# A minibinder on the strand and helix surface of transcription-repair coupling factor

The surface covered by this binder has two parts, an exposed β-strand near the target's C-terminus and the helical stretch beside it. The target is transcription-repair coupling factor from Verrucomicrobiota, possibly a single domain of it. The starting design, an 82-residue minibinder, laid its fifth strand along the target's strand and its first helix across the helical stretch.

Target sequence: MLVHTVYFYLKPEISESEKAQFVKQVKTLEKIETVRSFYVGTPAATPDRPVIRKDYSVALTVVLDDLEGHDIYQVHQIHKDFIANNNHLWAEVVIYDAN

Starting binder sequence: EFFRLRDNLFAFVRRRGNVIVIMIYRRERGRGEEVIIYVLVYRREGGRFRLINRIRFRRRRPSERTLRNIFEIFAEIFFRRR

Folding the sequences together gives this model.
């Protein structure tokens, strides 16, 4: 099992409406055949604690079978289209992979 | 084209017509540390290259294949003609 977690930091000028459209675009990634579980969200309204980061715009968690599943996901046409259509929105993308 | 610029500093560079795509990253030997990756896209406009996109990625222990794939995807996107 490989857990692929992504935090998108959008450019400061991106509106809430544009952010909502971006979340819809992120959801298209679920269709990639190697995806086993899929979750997308924005910072939750949990109580503030020193260790909690809430400065990202959108969080994505994708569960894949293994590194091969990750490689297929990465180069899949759906993923390429997602990048092509949305990369202009991104200031930074932070990725954590765990297995 | 792939370049080693200096100790653990690497770049992929490709130009097609008026567009240059550059990916720069630092990889420490023997360390499973976070790699910071910059993807820079330049377009020639009026005799000058202008930076038209800059994205920072932070990714822990990316494989060489993952890094090549990031570069190739951005190159494909920005070199595509209509």
């Amino acid at each position: 099992m490989l857990v692929h977690t992504v935090y998108f930091y959008l450019k400061p000028e991106i509106s809430e409406s544009e952010k909502a459209q971006f979340v819809k675009q992120v959801k298209t990634l679920e269709k990639i055949e190697t995806v086993r579980s899929f979750y997308v969200g924005t910072p939750a309204a949990t109580p503030d604690r020193p260790v909690i980061r809430k400065d990202y715009s959108v969080a994505l968690t994708v569960v894949l079978d293994d590194l091969e599943g990750h490689d297929i996901y990465q180069v899949h046409q759906i993923h390429k289209d997602f990048i092509a259509n949305n990369n202009h929105l991104w200031a930074e993308v932070v990725i954590y992979d765990a297995n | 084209e792939f370049f080693r610029l200096r100790d653990n500093l690497f770049a992929f560079v490709r130009r097609r017509g008026n567009v240059i795509v550059i990916m720069i990253y630092r990889r420490e030997r023997g360390r499973g540390e976070e790699v910071i990756i910059y993807v820079l896209v330049y377009r020639r406009e009026g005799g000058r290259f202008r930076l038209i996109n800059r994205i920072r990625f932070r990714r822990r222990r990316p494989s060489e294949r993952t890094l090549r794939n990031i570069f190739e995807i951005f190159a494909e996107i920005f070199f595509r003609r209509r």

The complexes described here were modeled, and every binding outcome is a prediction drawn from them, not a measurement. Each variant carried one binder mutation and was compared with the current lead, initially the starting design.

## 1. p.Arg59Trp

The calculation was indifferent to p.Arg59Trp, and the lead was unchanged. On the binder's pairing strand, Arg59 had hydrogen-bonded to target His70, rested against Ile95 and formed a salt bridge with Asp97. Tryptophan kept only the Ile95 contact and a hydrogen bond to Asp97. Binder Arg60 gained a backbone hydrogen bond to Ile95 and contact with target Tyr96, possibly offsetting the losses.

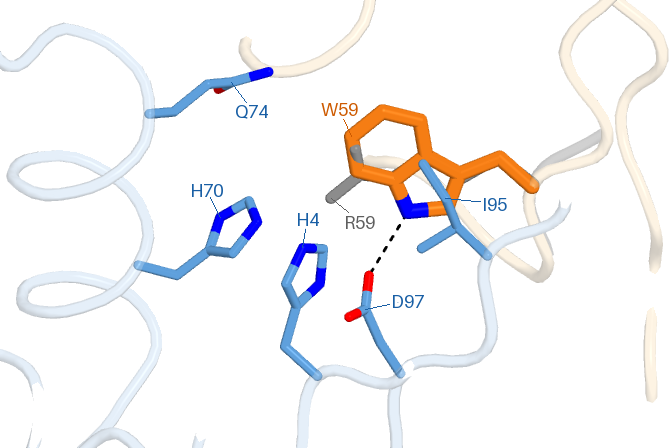
The p.Arg59Trp site near target His70, Ile95 and Asp97, with the old side chain gray, the new one orange and target residues blue. These views use one predicted model apiece and draw its polar contacts as dashes; the text follows the consensus of the predictions, so the two can differ.

## 2. p.Phe78Tyr

The mutation p.Phe78Tyr was strongly disfavored and was dropped. Phe78, in the binder's helix, had lain against target Asn87. Tyrosine adds only a hydroxyl, yet no reliable complex was predicted, leaving no contacts to explain the result.

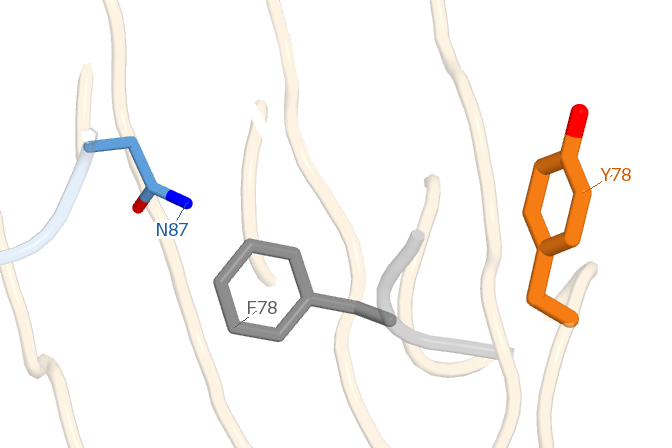
The p.Phe78Tyr variant laid onto the lead's pose, with target Asn87.

## 3. p.Arg58Leu

The calculation disfavored p.Arg58Leu. Leucine preserved the strand's backbone hydrogen bonds to target Val93 and Ile95 and its contact with Val94, but lost arginine's packing and salt bridge with Glu92. Hydrogen bonds from binder Arg59 to target His70 and binder Thr66 to target Gln74 also disappeared. A short, uncharged side chain seemed a poor partner for the glutamate.

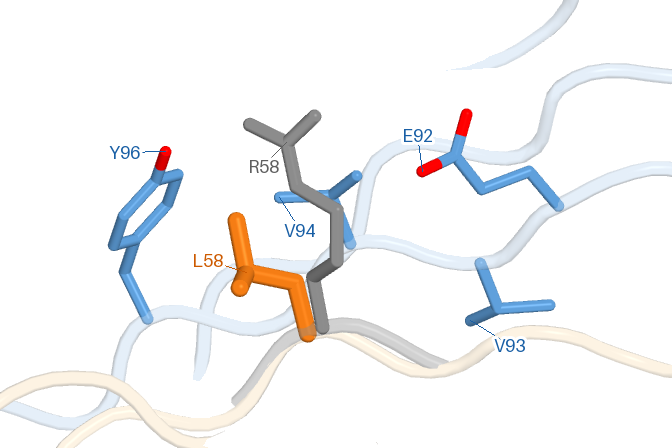
The p.Arg58Leu site with target Glu92, Val93 and Val94.

## 4. p.Ile55Pro

Introducing p.Ile55Pro was heavily disfavored. Binder Ile55 had nestled against target Asn87 and Trp90, whereas the variant could not be placed with confidence. Proline lacks a backbone NH and fits strands poorly, so it may have distorted the segment just before the paired backbones.

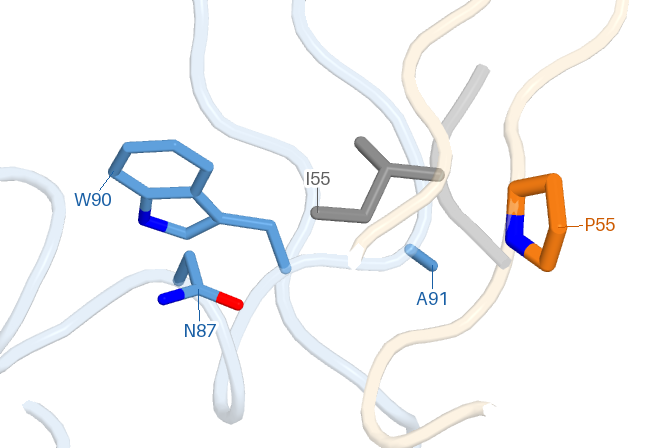
The p.Ile55Pro variant laid onto the lead's pose, with target Asn87, Trp90 and Ala91.

## 5. p.Arg58Met

The calculation strongly disfavored p.Arg58Met, and no dependable pose emerged. Methionine is long and flexible but, like leucine, cannot replace the salt bridge to target Glu92. Both results suggested that the charge mattered, although that did not explain why methionine fared worse.

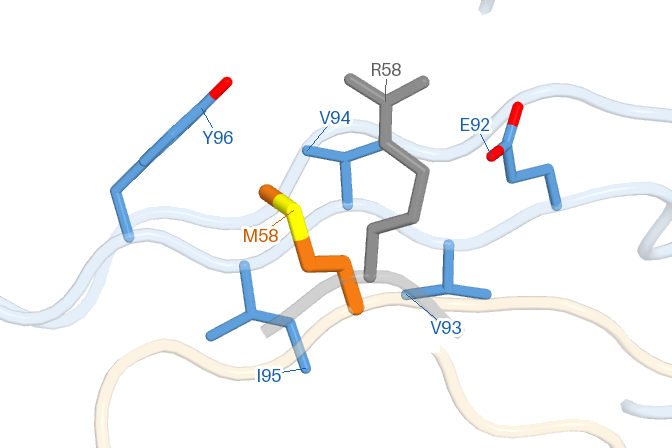
The p.Arg58Met variant laid onto the lead's pose, with target Glu92, Val94 and Tyr96.

## 6. p.Arg60Tyr

The calculation favored p.Arg60Tyr, which became the current lead. At this position on the pairing strand, both arginine and tyrosine only grazed target Ile95, so contacts did not explain the gain. Tyrosine's preference for strands may have helped.

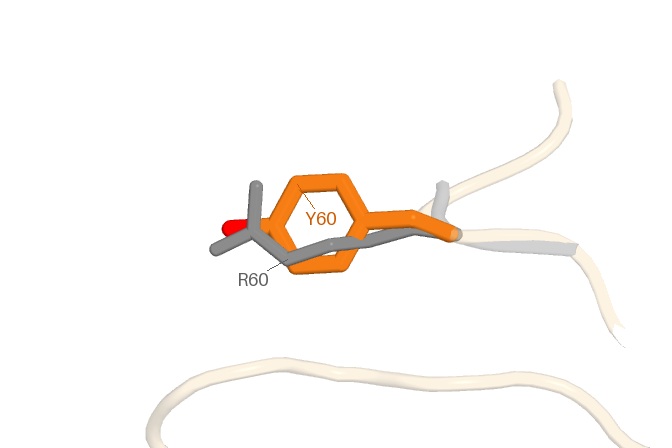
The p.Arg60Tyr site, with no target residue close enough to be drawn.

## 7. p.Arg59Trp

With Tyr60 present, p.Arg59Trp was neither favored nor disfavored, and Arg59 stayed. Tryptophan again kept contact with target Ile95, lost the His70 hydrogen bond and traded the Asp97 salt bridge for a hydrogen bond. Binder Phe57 also lost a contact with target Trp90 that the current lead had. Positive charge appeared dispensable at position 59.

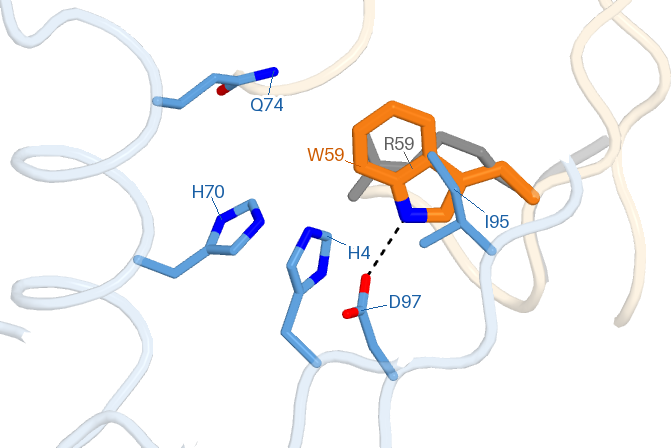
The p.Arg59Trp site with target His70, Ile95 and Asp97.

## 8. p.Asn53Asp

The mutation p.Asn53Asp was disfavored. Asn53, on the pairing strand, had hydrogen-bonded to target Asn87, which aspartate only brushed. Replacing the amide with a carboxylate removes a hydrogen-bond donor and adds a charge, either of which could have undone the interaction.

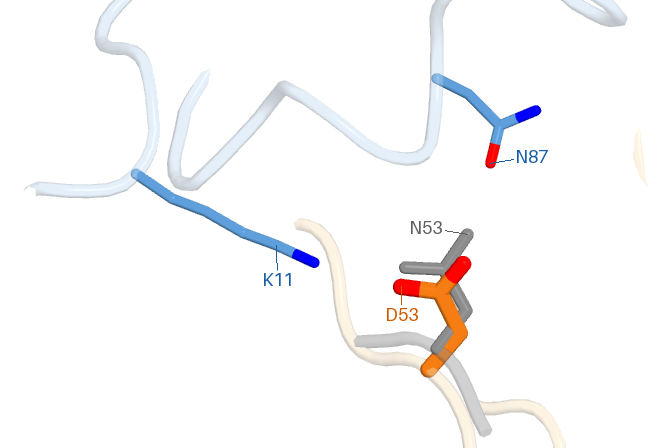
The p.Asn53Asp site with target Lys11 and Asn87.

## 9. p.Phe78Tyr

Made on the Tyr60 lead, p.Phe78Tyr was favored and was carried forward. Tyrosine retained phenylalanine's packing against target Asn87 and added a hydrogen bond to it, while binder Asn53 gained one to target Lys11. A ring bearing a hydroxyl plausibly suits such a polar neighbor.

The same mutation had been strongly disfavored in variant 2, when position 60 was still arginine. The contacts did not explain the reversal, so the benefit cannot be assumed in other backgrounds.

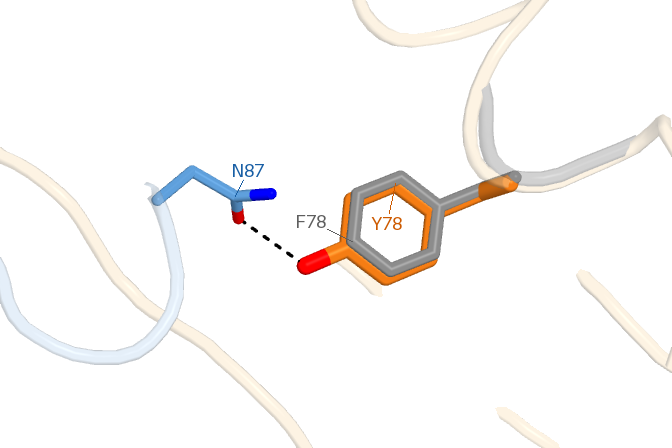
The p.Phe78Tyr site with target Asn87.

## 10. p.Phe3Val

The calculation disfavored p.Phe3Val. Neither residue, on the binder's first strand, made steady contact with the target, yet binder Asn53 lost its hydrogen bond to target Lys11. Any effect was presumably indirect, perhaps through packing within the binder.

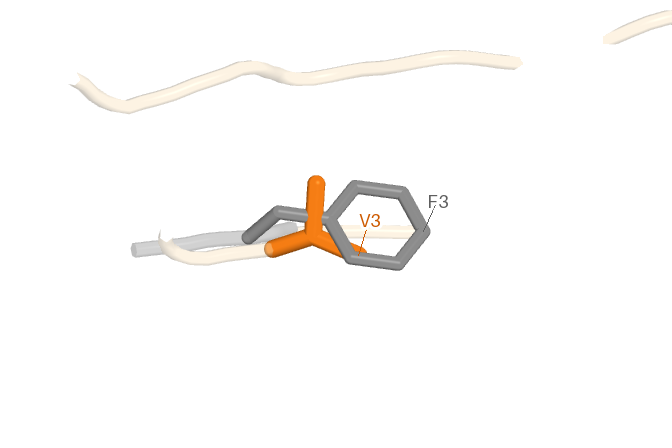
The p.Phe3Val site, with no target residue close enough to be drawn.

## 11. p.Arg59Tyr

The outcome for p.Arg59Tyr was essentially neutral, and it was not adopted. Tyrosine hydrogen-bonded to target His70 and Asp97 and lay against Ile95 and Asp97, while the salt bridge and the contact between binder Phe57 and target Trp90 were lost. Arginine, tryptophan and tyrosine all offer bulk and a hydrogen-bond donor, which may be what this site required.

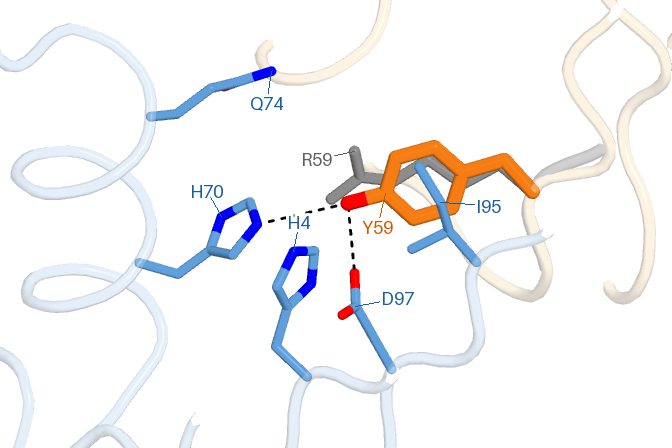
The p.Arg59Tyr site with target His70, Ile95 and Asp97.

## 12. p.Ile55Met

The calculation disfavored p.Ile55Met. Methionine still met target Asn87 but lost isoleucine's contact with Trp90, and the bond from binder Asn53 to target Lys11 disappeared. Taken with the proline result, this suggested a preference for a branched, strand-forming residue that reaches both neighbors.

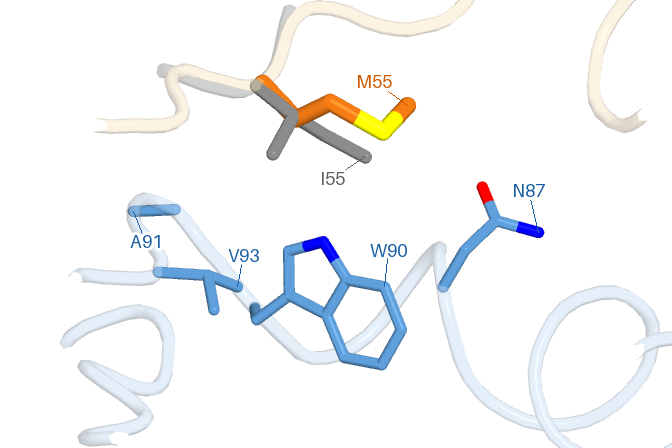
The p.Ile55Met site with target Asn87 and Trp90.

## 13. p.Asn69Gln

Lengthening a side chain with p.Asn69Gln was strongly disfavored. Asn69, in the binder's helix, had hydrogen-bonded to target Gln74 and sat against Gln74 and Val75. The variant yielded no trustworthy complex. Glutamine's extra methylene may have carried the same amide beyond a close fit.

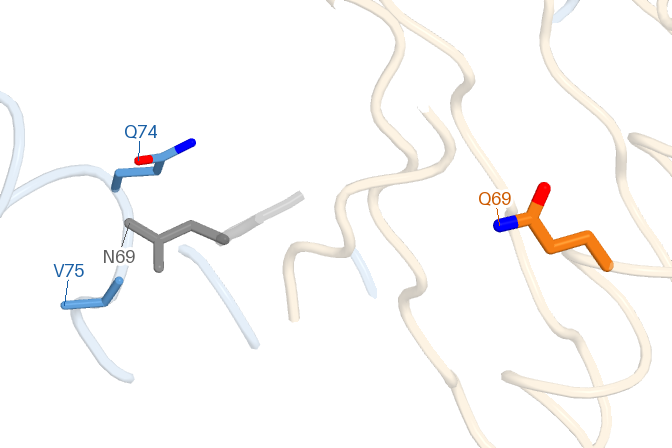
The p.Asn69Gln variant laid onto the lead's pose, with target Gln74 and Val75.

## 14. p.Phe74Leu

The mutation p.Phe74Leu was disfavored by a wide margin. Phe74, in the binder's helix, had pressed against target Ile83 and Asn87, but leucine scarcely reached Ile83 and the binder shifted. Its strand lost the Asn53 bond to target Lys11, the Ile55 contact with target Trp90 and the Arg56 backbone bond to target Ala91. The larger ring probably helped seat helix and strand together.

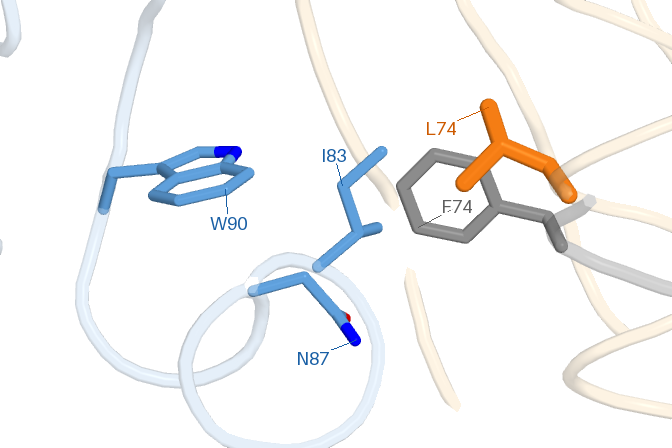
The p.Phe74Leu site with target Ile83, Asn87 and Trp90.

## 15. p.Ile70Phe

The calculation disfavored p.Ile70Phe. Both side chains made only glancing contact with target Gln74, so the interface offered no explanation. The bulkier ring may have fitted less well between the binder's helix and its neighbors.

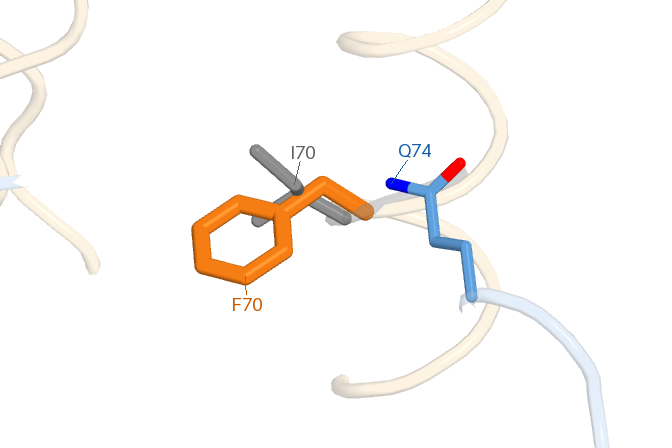
The p.Ile70Phe site with target Gln74.

## 16. p.Glu76Lys

The charge reversal p.Glu76Lys was heavily disfavored. Glu76, in the binder's helix, had formed a salt bridge with target Lys80, and the variant had no well-defined placement. Exchanging attraction for repulsion between two lysines was the likely cause.

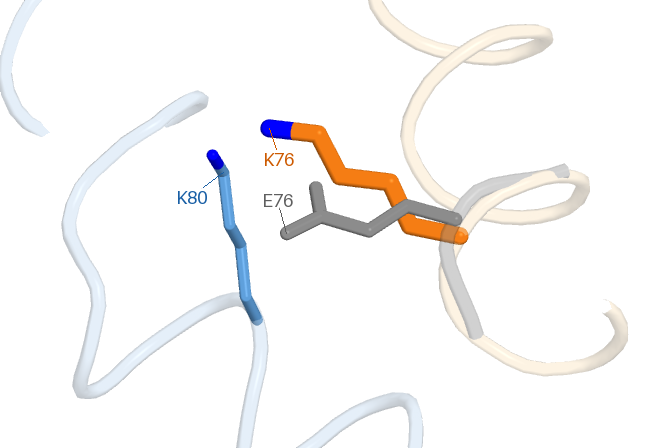
The p.Glu76Lys variant laid onto the lead's pose, with target Lys80.

## 17. p.Glu33Asp

The calculation showed no real preference for p.Glu33Asp, and the lead stood. Neither residue in this binder loop engaged the target consistently, so shortening the side chain while keeping its charge apparently mattered little.

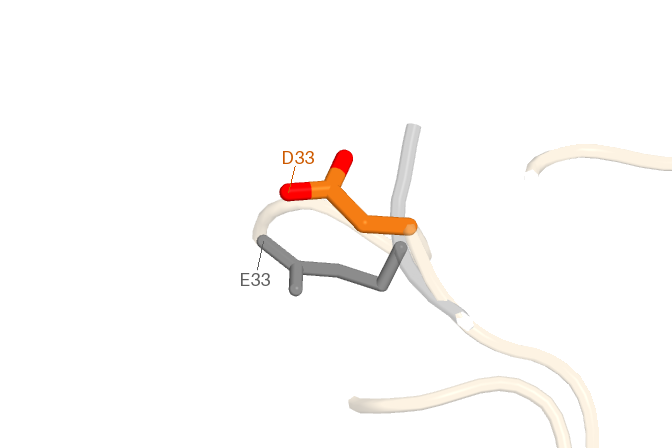
The p.Glu33Asp site, with no target residue close enough to be drawn.

## What the target asks of a binder

The best design was variant 9, carrying p.Arg60Tyr and p.Phe78Tyr. It was favored over the starting design, and its interface was predicted with confidence.

Final binder sequence: EFFRLRDNLFAFVRRRGNVIVIMIYRRERGRGEEVIIYVLVYRREGGRFRLINRIRFRRYRPSERTLRNIFEIFAEIYFRRR

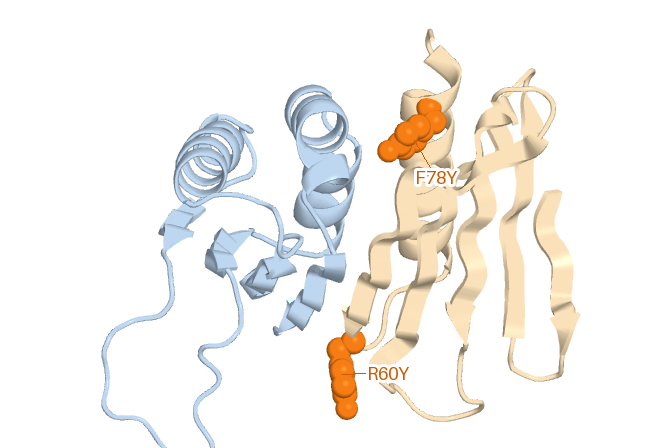
The final complex, with the target pale blue, the binder pale orange and the side chains that differ from the start as orange spheres.

The predictions favor a binder strand paired with target Ala91, Val93 and Ile95 through the backbone of positions 56, 58 and 60. In the final model, binder Tyr60 made that last bond and rested against target Tyr96, although neither interaction was evident when it was introduced. Along this strand, the preferred side chains are arginine at 58 for target Glu92, isoleucine at 55 for Asn87 and Trp90, and a neutral amide at 53 for Asn87 and Lys11. Position 59 accepts several large hydrogen-bond donors facing target Asp97.

On the binder's helix, the predictions favor a short amide at 69 for target Gln74, an aromatic ring at 74 for Ile83 and Asn87, and a negative charge at 76 for Lys80. Tyrosine at 78 suits target Asn87, but was favored only alongside Tyr60. Binder Ile73 and Ile77 covered target Ile83, and binder Arg56 and Arg65 paired with target Glu92 and Asp71, though none of these four was varied.

The calculations argue against proline in the pairing strand, loss of charge at 58, an acid at 53, a longer side chain at 69, a smaller one at 74 and a positive charge at 76. They also favor keeping binder Phe3 and Ile70, despite their having little or no contact with the target.